Minibinder mutations against Golgi-associated plant pathogenesis-related protein 1

The target is avian Golgi-associated plant pathogenesis-related protein 1.

Target sequence: ASKQFAEEVLKAHNDYRKKHGVPPLKLCKKLNRGAQQYAEELATTRVLKHSSESANGKCGENLAWASYDQPGKDVADRWYSEIKNYSFQNPGFSSGTGHFTAMVWKNTKKMGVGKASASDGSTFVVARYDPAGNVVNPGYYEENVLPPRK

Starting binder sequence: LRRARMRARLIDRGRFLILSLEDERGDVSLYIVSRRSLRDVVVEFAEQGVIFEFDEEEYERIIRRR

The predicted pose of the binder on its target:
């Protein structure tokens, strides 16, 4: 289930990345282990916050929570839906777009996925990305967040 | 339409900075910025209604290199 879940999340990412003309990601064992360990920590604390690894710039990170068990595609679709807030005519940071931009960041090469359930039945999903995306320096969004192909 | 305000904090990691943005619902997003680009990024974020949670002294210290 954990391996299948990670593969579902990866496939959804790569389907979206293909639409944006960027290379596919590969699962990374180290990122999977770190993401799984952090998902378990979130399930214990039930506080949805970014890890120290992401806050130190060591990886990018998307988090998700639901009161129920989530299919991997549904998690990815929810993150990707932020594309509705993103302007390809005015590339850059925009409120409510960070999950989407992390998913399709051209220069990101590897990802890892973890999922854990809390005792109340809720689930926490962690995706990690290396190299980290969401670099807000001028020019980076233009290069890394490409518009979808026709 | 008016956007919900976002609150930003800066985290100094030496070679780069992390912008931690929290929306009204408590969702946090992390962004990477260089010291060199910080002024331009702060202006851009402020134009989008982002409120920065740092004082002037802290901001100046972060801009200065050591």

Every structure and outcome here comes from a computed prediction of the interface, not from a measurement.

Design 1. Y31Q leaves predicted affinity about the same. Tyr31, on the binder's third strand, lies against target Phe93, Asn134 and Val136. The smaller glutamine keeps only the Val136 contact, and the binder sits differently, which may offset the loss of the ring. The starting binder remains the parent sequence.

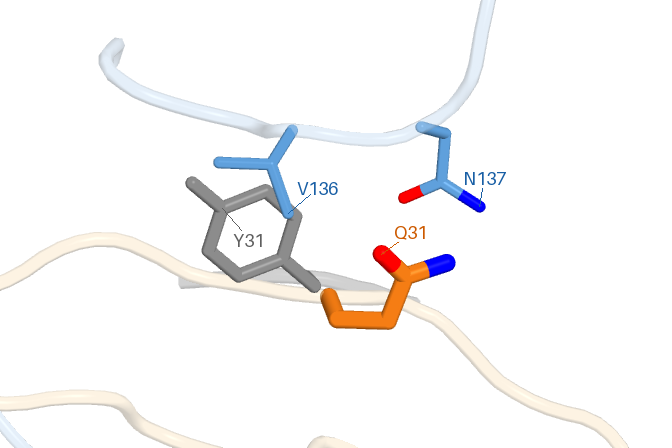
Y31Q near target Val136 and Asn137, with the old binder overlaid on the new pose, the old side chain gray, the new one orange and target residues blue. Here and below, any dashes link polar atoms that lie close in one sampled model; the text counts only contacts that most of the models share.

Design 2. With L30K, the modelled interaction gets much weaker. Leu30, also on the third strand, rests against target His50, Ser54 and Ala55, whereas the lysine variant cannot be placed reliably. A charge is probably costly where contact with the target shields it from water. Leucine stays.

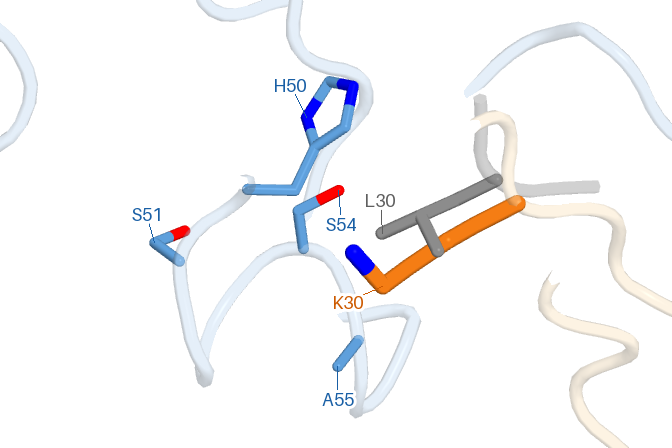
L30K beside target His50, Ser51, Ser54 and Ala55.

Design 3. R3G is computed to be roughly neutral. Neither arginine nor glycine makes a lasting target contact from this loop near the binder's N-terminus, so the side chain appears to contribute little. The mutation is not kept.

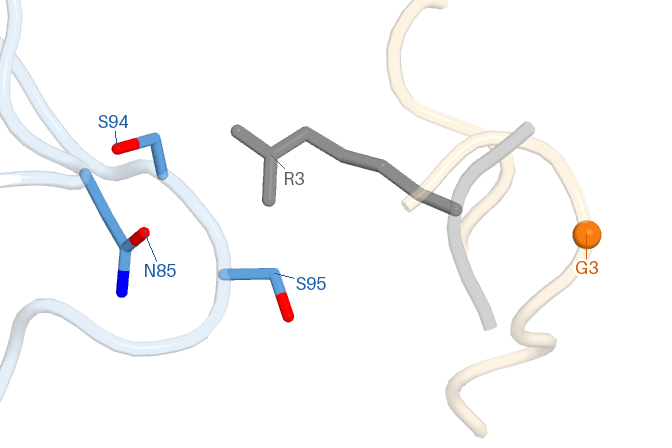
R3G with target Asn85, Ser94 and Ser95.

Design 4. Predicted affinity is far lower with L21R. Leu21, on the binder's second strand, touches the ring of target Phe93, and with arginine no dependable binding arrangement emerges. The likely cause is a long, charged side chain disrupting a hydrophobic contact. The parent sequence is unchanged.

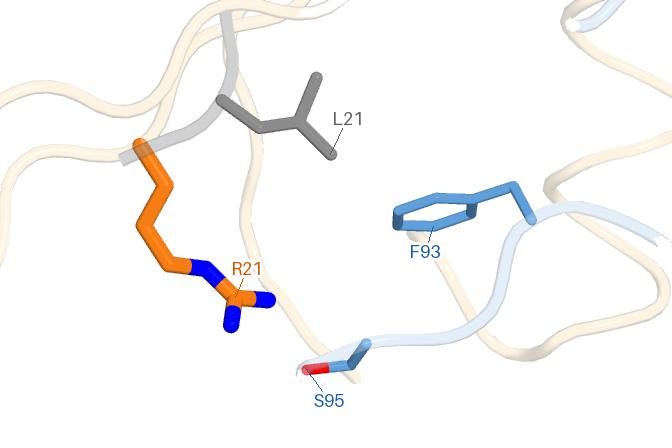
L21R overlaid on the earlier pose, with target Phe93 and Ser95.

Design 5. L30E is computed to be strongly unfavorable. Binder Leu30's contacts with target His50, Ser54 and Ala55 give way to an uncertain placement. Since both charges fare badly here, the problem seems to be the loss of a nonpolar side chain more than the sign of the charge. Glutamate is dropped.

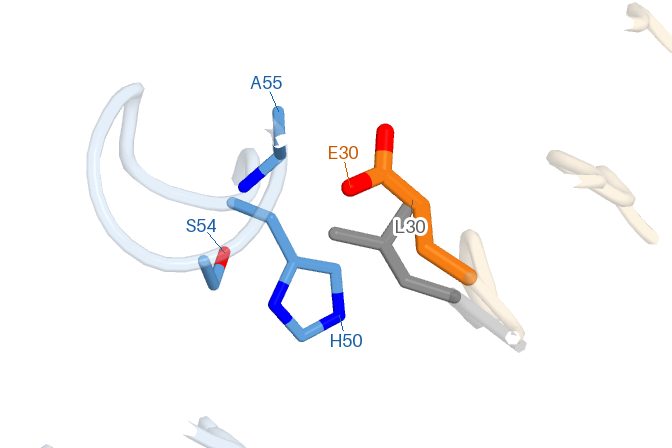
L30E overlaid on the earlier pose, with target His50, Ser54 and Ala55.

Design 6. L30Q lowers predicted affinity, though less than the charged replacements do. Glutamine is neutral but polar, and again the model finds no reliable pose. This suggests that the patch at target His50, Ser54 and Ala55 prefers a hydrophobic partner, with charge adding a further penalty. The binder keeps Leu30.

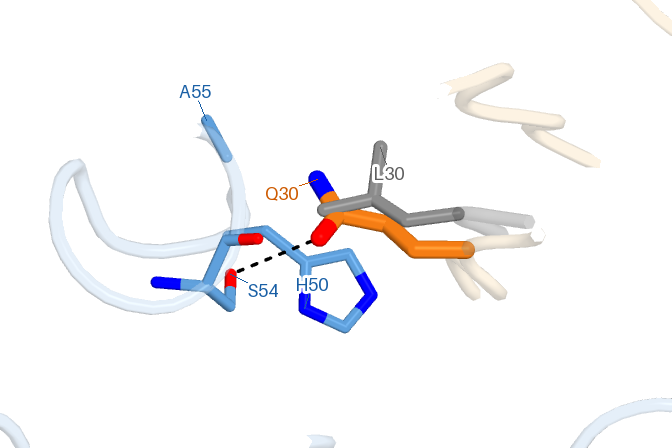
L30Q beside target His50, Ser54 and Ala55.

Design 7. The modelled interaction gets weaker with V28P. Val28, on the binder's third strand, touches target His50 and hydrogen-bonds to it through the backbone, while the proline variant has no well-defined placement. Proline lacks an amide hydrogen and restricts the backbone, so it may disturb that bond or the strand itself. It is not adopted.

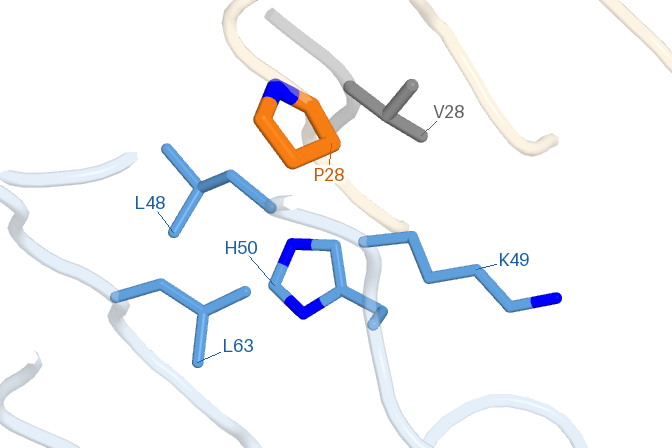
V28P with target Leu48, Lys49, His50 and Leu63.

Design 8. L21I is computed to be favorable. Both side chains meet target Phe93 from the binder's second strand, so the contacts alone do not explain the gain. Isoleucine preserves the hydrophobic character that arginine removes, and its beta-branched shape may suit the strand better. L21I joins the parent sequence.

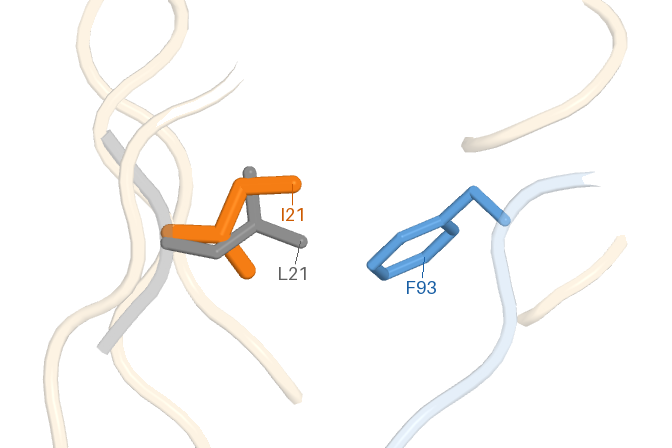
L21I beside target Phe93.

Design 9. V28L makes little difference to predicted affinity. In the parent sequence, binder Val28 forms a backbone hydrogen bond to target His50. Leucine instead lies against target His50, Ser54 and Ala55 in a different pose, perhaps trading the bond for packing of similar value. Valine is retained.

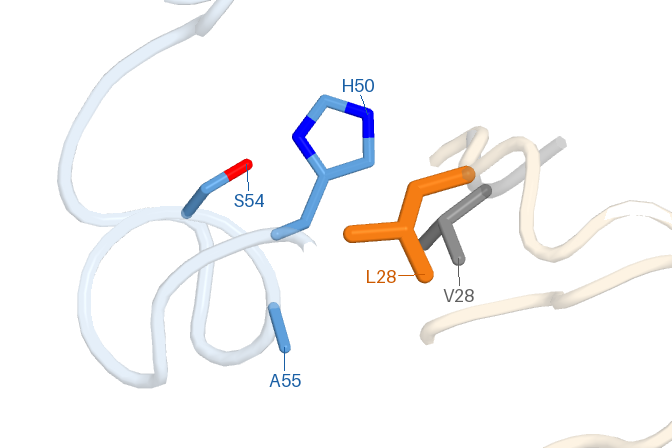
V28L with target His50, Ser54 and Ala55, the old binder overlaid on the new pose.

Design 10. With S20A, the modelled interaction is essentially unchanged. Neither residue at this second-strand position of the binder holds a consistent target contact, and the serine hydroxyl appears dispensable. The mutation is not carried forward.

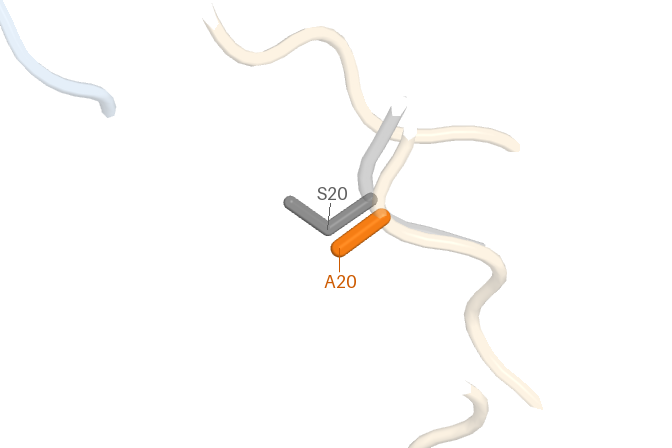
S20A, with no target residue near enough to draw.

Design 11. Y31H gives much lower predicted affinity. Binder Tyr31 spans target Phe93, Asn134 and Val136, but the histidine variant cannot be positioned with confidence. In this parent sequence, the smaller, more polar ring may cover that largely hydrophobic surface too poorly. The parent sequence is unchanged.

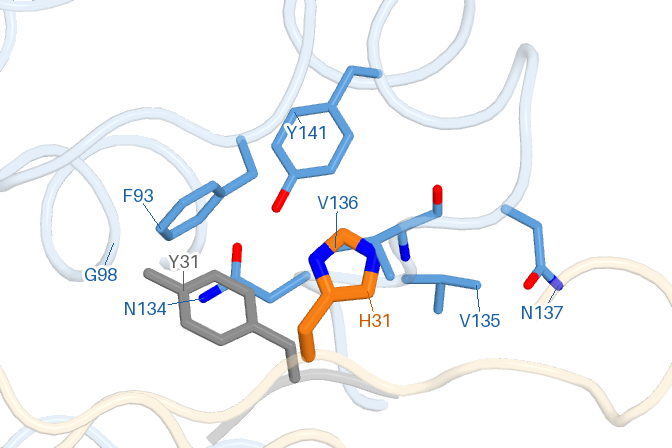
Y31H overlaid on the earlier pose, with target residues including Phe93, Gly98, Asn134 and Val136.

Design 12. I32R makes the modelled interaction far weaker. Ile32, on the binder's third strand, forms backbone-to-backbone hydrogen bonds with target Asn134 and Val136 and rests on Val135. With arginine, the pose becomes uncertain. Arginine could in principle make the same backbone bonds, so the branched, nonpolar side chain probably helps hold the pairing in place. Isoleucine stays.

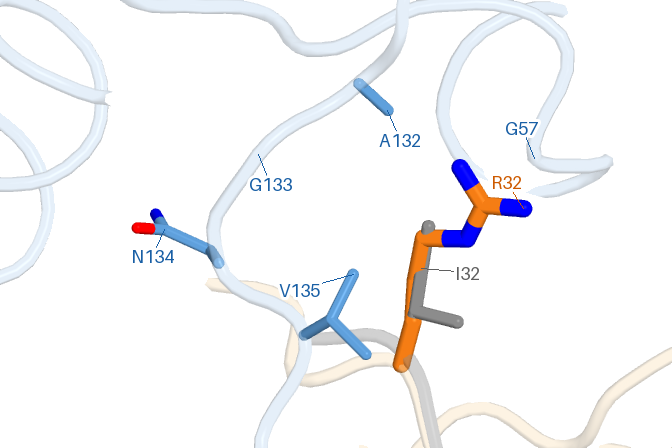
I32R overlaid on the earlier pose, with target Gly57, Ala132, Gly133, Asn134 and Val135.

Design 13. Predicted affinity is higher with F45L. Phe45, on the binder's first helix, touches target Phe93 and Val136. Leucine keeps only Phe93, and the pose shifts. Binder Ile18 now reaches target Ala55, binder Leu19 reaches Phe93, and binder Ile21 reaches Ser95. In exchange, binder Met6 leaves target Phe93, binder Leu30 leaves Ala55, and binder Val28 loses its backbone bond to His50. The smaller side chain may let the second strand settle more closely around the target's ring. F45L is carried forward with L21I.

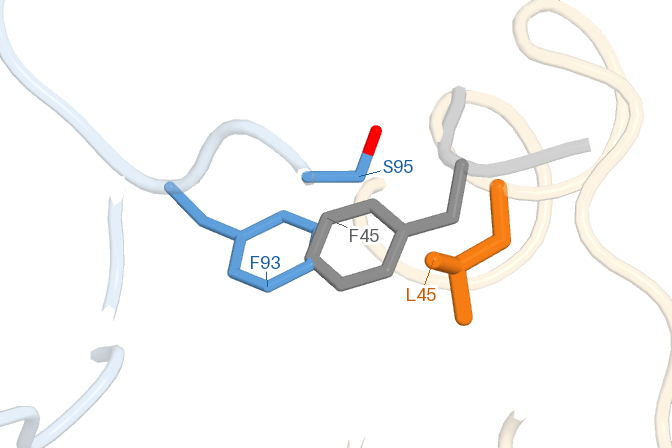
F45L with target Phe93 and Ser95, the old binder overlaid on the new pose.

Design 14. E22D is computed to be highly unfavorable. Neither acid makes a persistent target contact from the binder's second strand, although binder Ser34, elsewhere, loses its packing against target Asn137. That hardly explains so large an effect. Aspartate's lower tendency to form strands is one possible cause. The binder keeps Glu22.

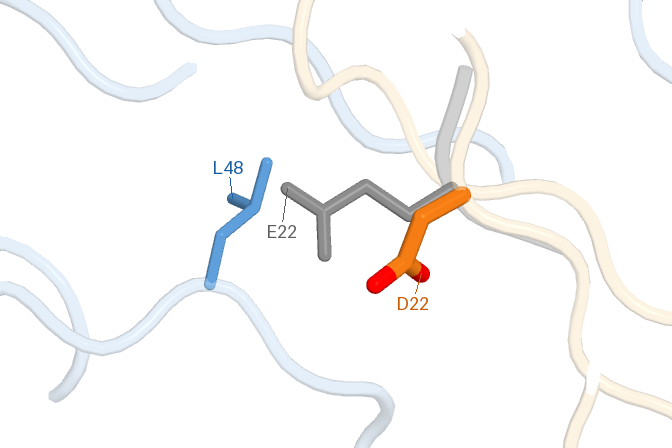
E22D with target Leu48.

Design 15. Y31H, now made in the parent sequence carrying F45L, makes the modelled interaction stronger. Here binder Tyr31 touches target Phe93, Gly98, Asn134 and Val136 and hydrogen-bonds to the Gly98 backbone. Histidine retains only Phe93 and Asn134, while binder Arg25 gains a hydrogen bond to the backbone of target Trp65. This design differs from design 11 only by F45L, so the shifted pose plausibly accommodates a smaller ring. Y31H enters the parent sequence.

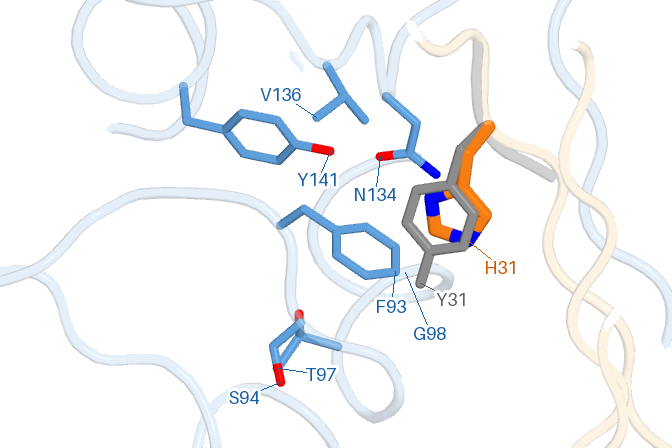
Y31H among target residues including Phe93, Gly98, Asn134 and Val136.

Design 16. F16Y leaves predicted affinity about level. Phe16, in a binder loop, lies against target Asn56 and Gly57. Tyrosine replaces that packing with a hydrogen bond to the Asn56 backbone, apparently an even exchange. Phenylalanine is retained.

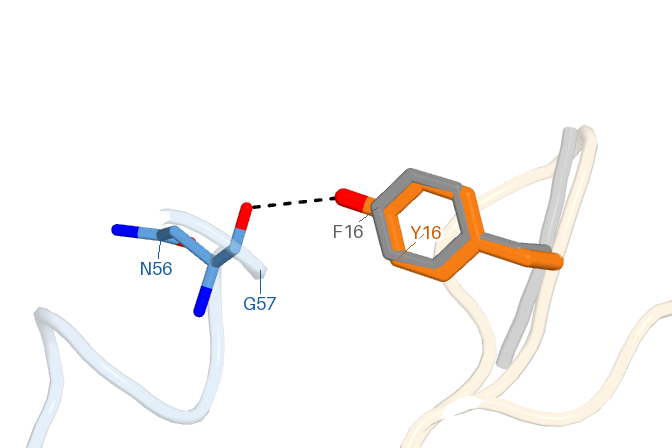
F16Y beside target Asn56 and Gly57.

The best design carries L21I, F45L and Y31H. Its predicted affinity is far higher than that of the starting binder, and its interface is modelled with confidence.

Final binder sequence: LRRARMRARLIDRGRFLILSIEDERGDVSLHIVSRRSLRDVVVELAEQGVIFEFDEEEYERIIRRR

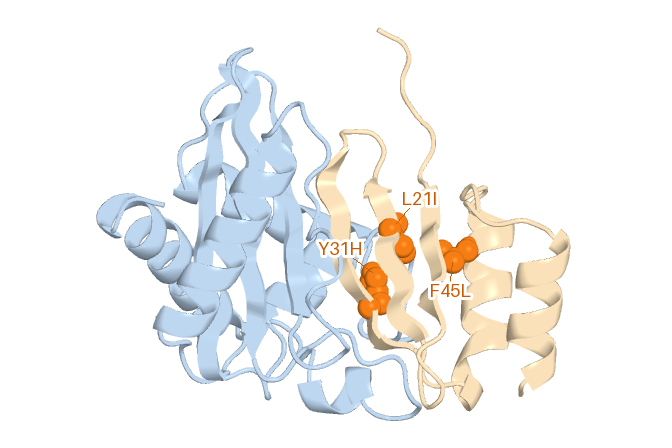
The whole final complex, with the target pale blue, the binder pale orange and the side chains changed by L21I, Y31H and F45L as orange spheres.

The predictions favor a binder that surrounds target Phe93 with mostly nonpolar side chains. In the final model, binder Leu19, Ile21, His31, Val41, Glu44 and Leu45 all touch this residue. Isoleucine is preferred to leucine at binder position 21, and leucine to phenylalanine at 45. Position 31 depends on its surroundings: tyrosine is favored over histidine alongside Phe45, and histidine over tyrosine alongside Leu45.

The models also favor a third strand with its backbone available for pairing. Binder Val28 bonds with target Leu63, binder Leu30 with Glu61, and binder Ile32 with Asn134 and Val136, while binder Ser34 extends the bonding to Val136 and Asn137. Aliphatic side chains suit positions 28, 30 and 32, although the evidence comes from earlier poses, in which the first two have different partners. Binder Asp27 adds a salt bridge to target Arg78 and a hydrogen bond to Trp79, but no mutation tests their value.

The predictions argue against arginine at binder position 21 or 32, charged or polar residues at 30, and proline at 28. They also favor glutamate over aspartate at 22, even though that position has no lasting contact with the target.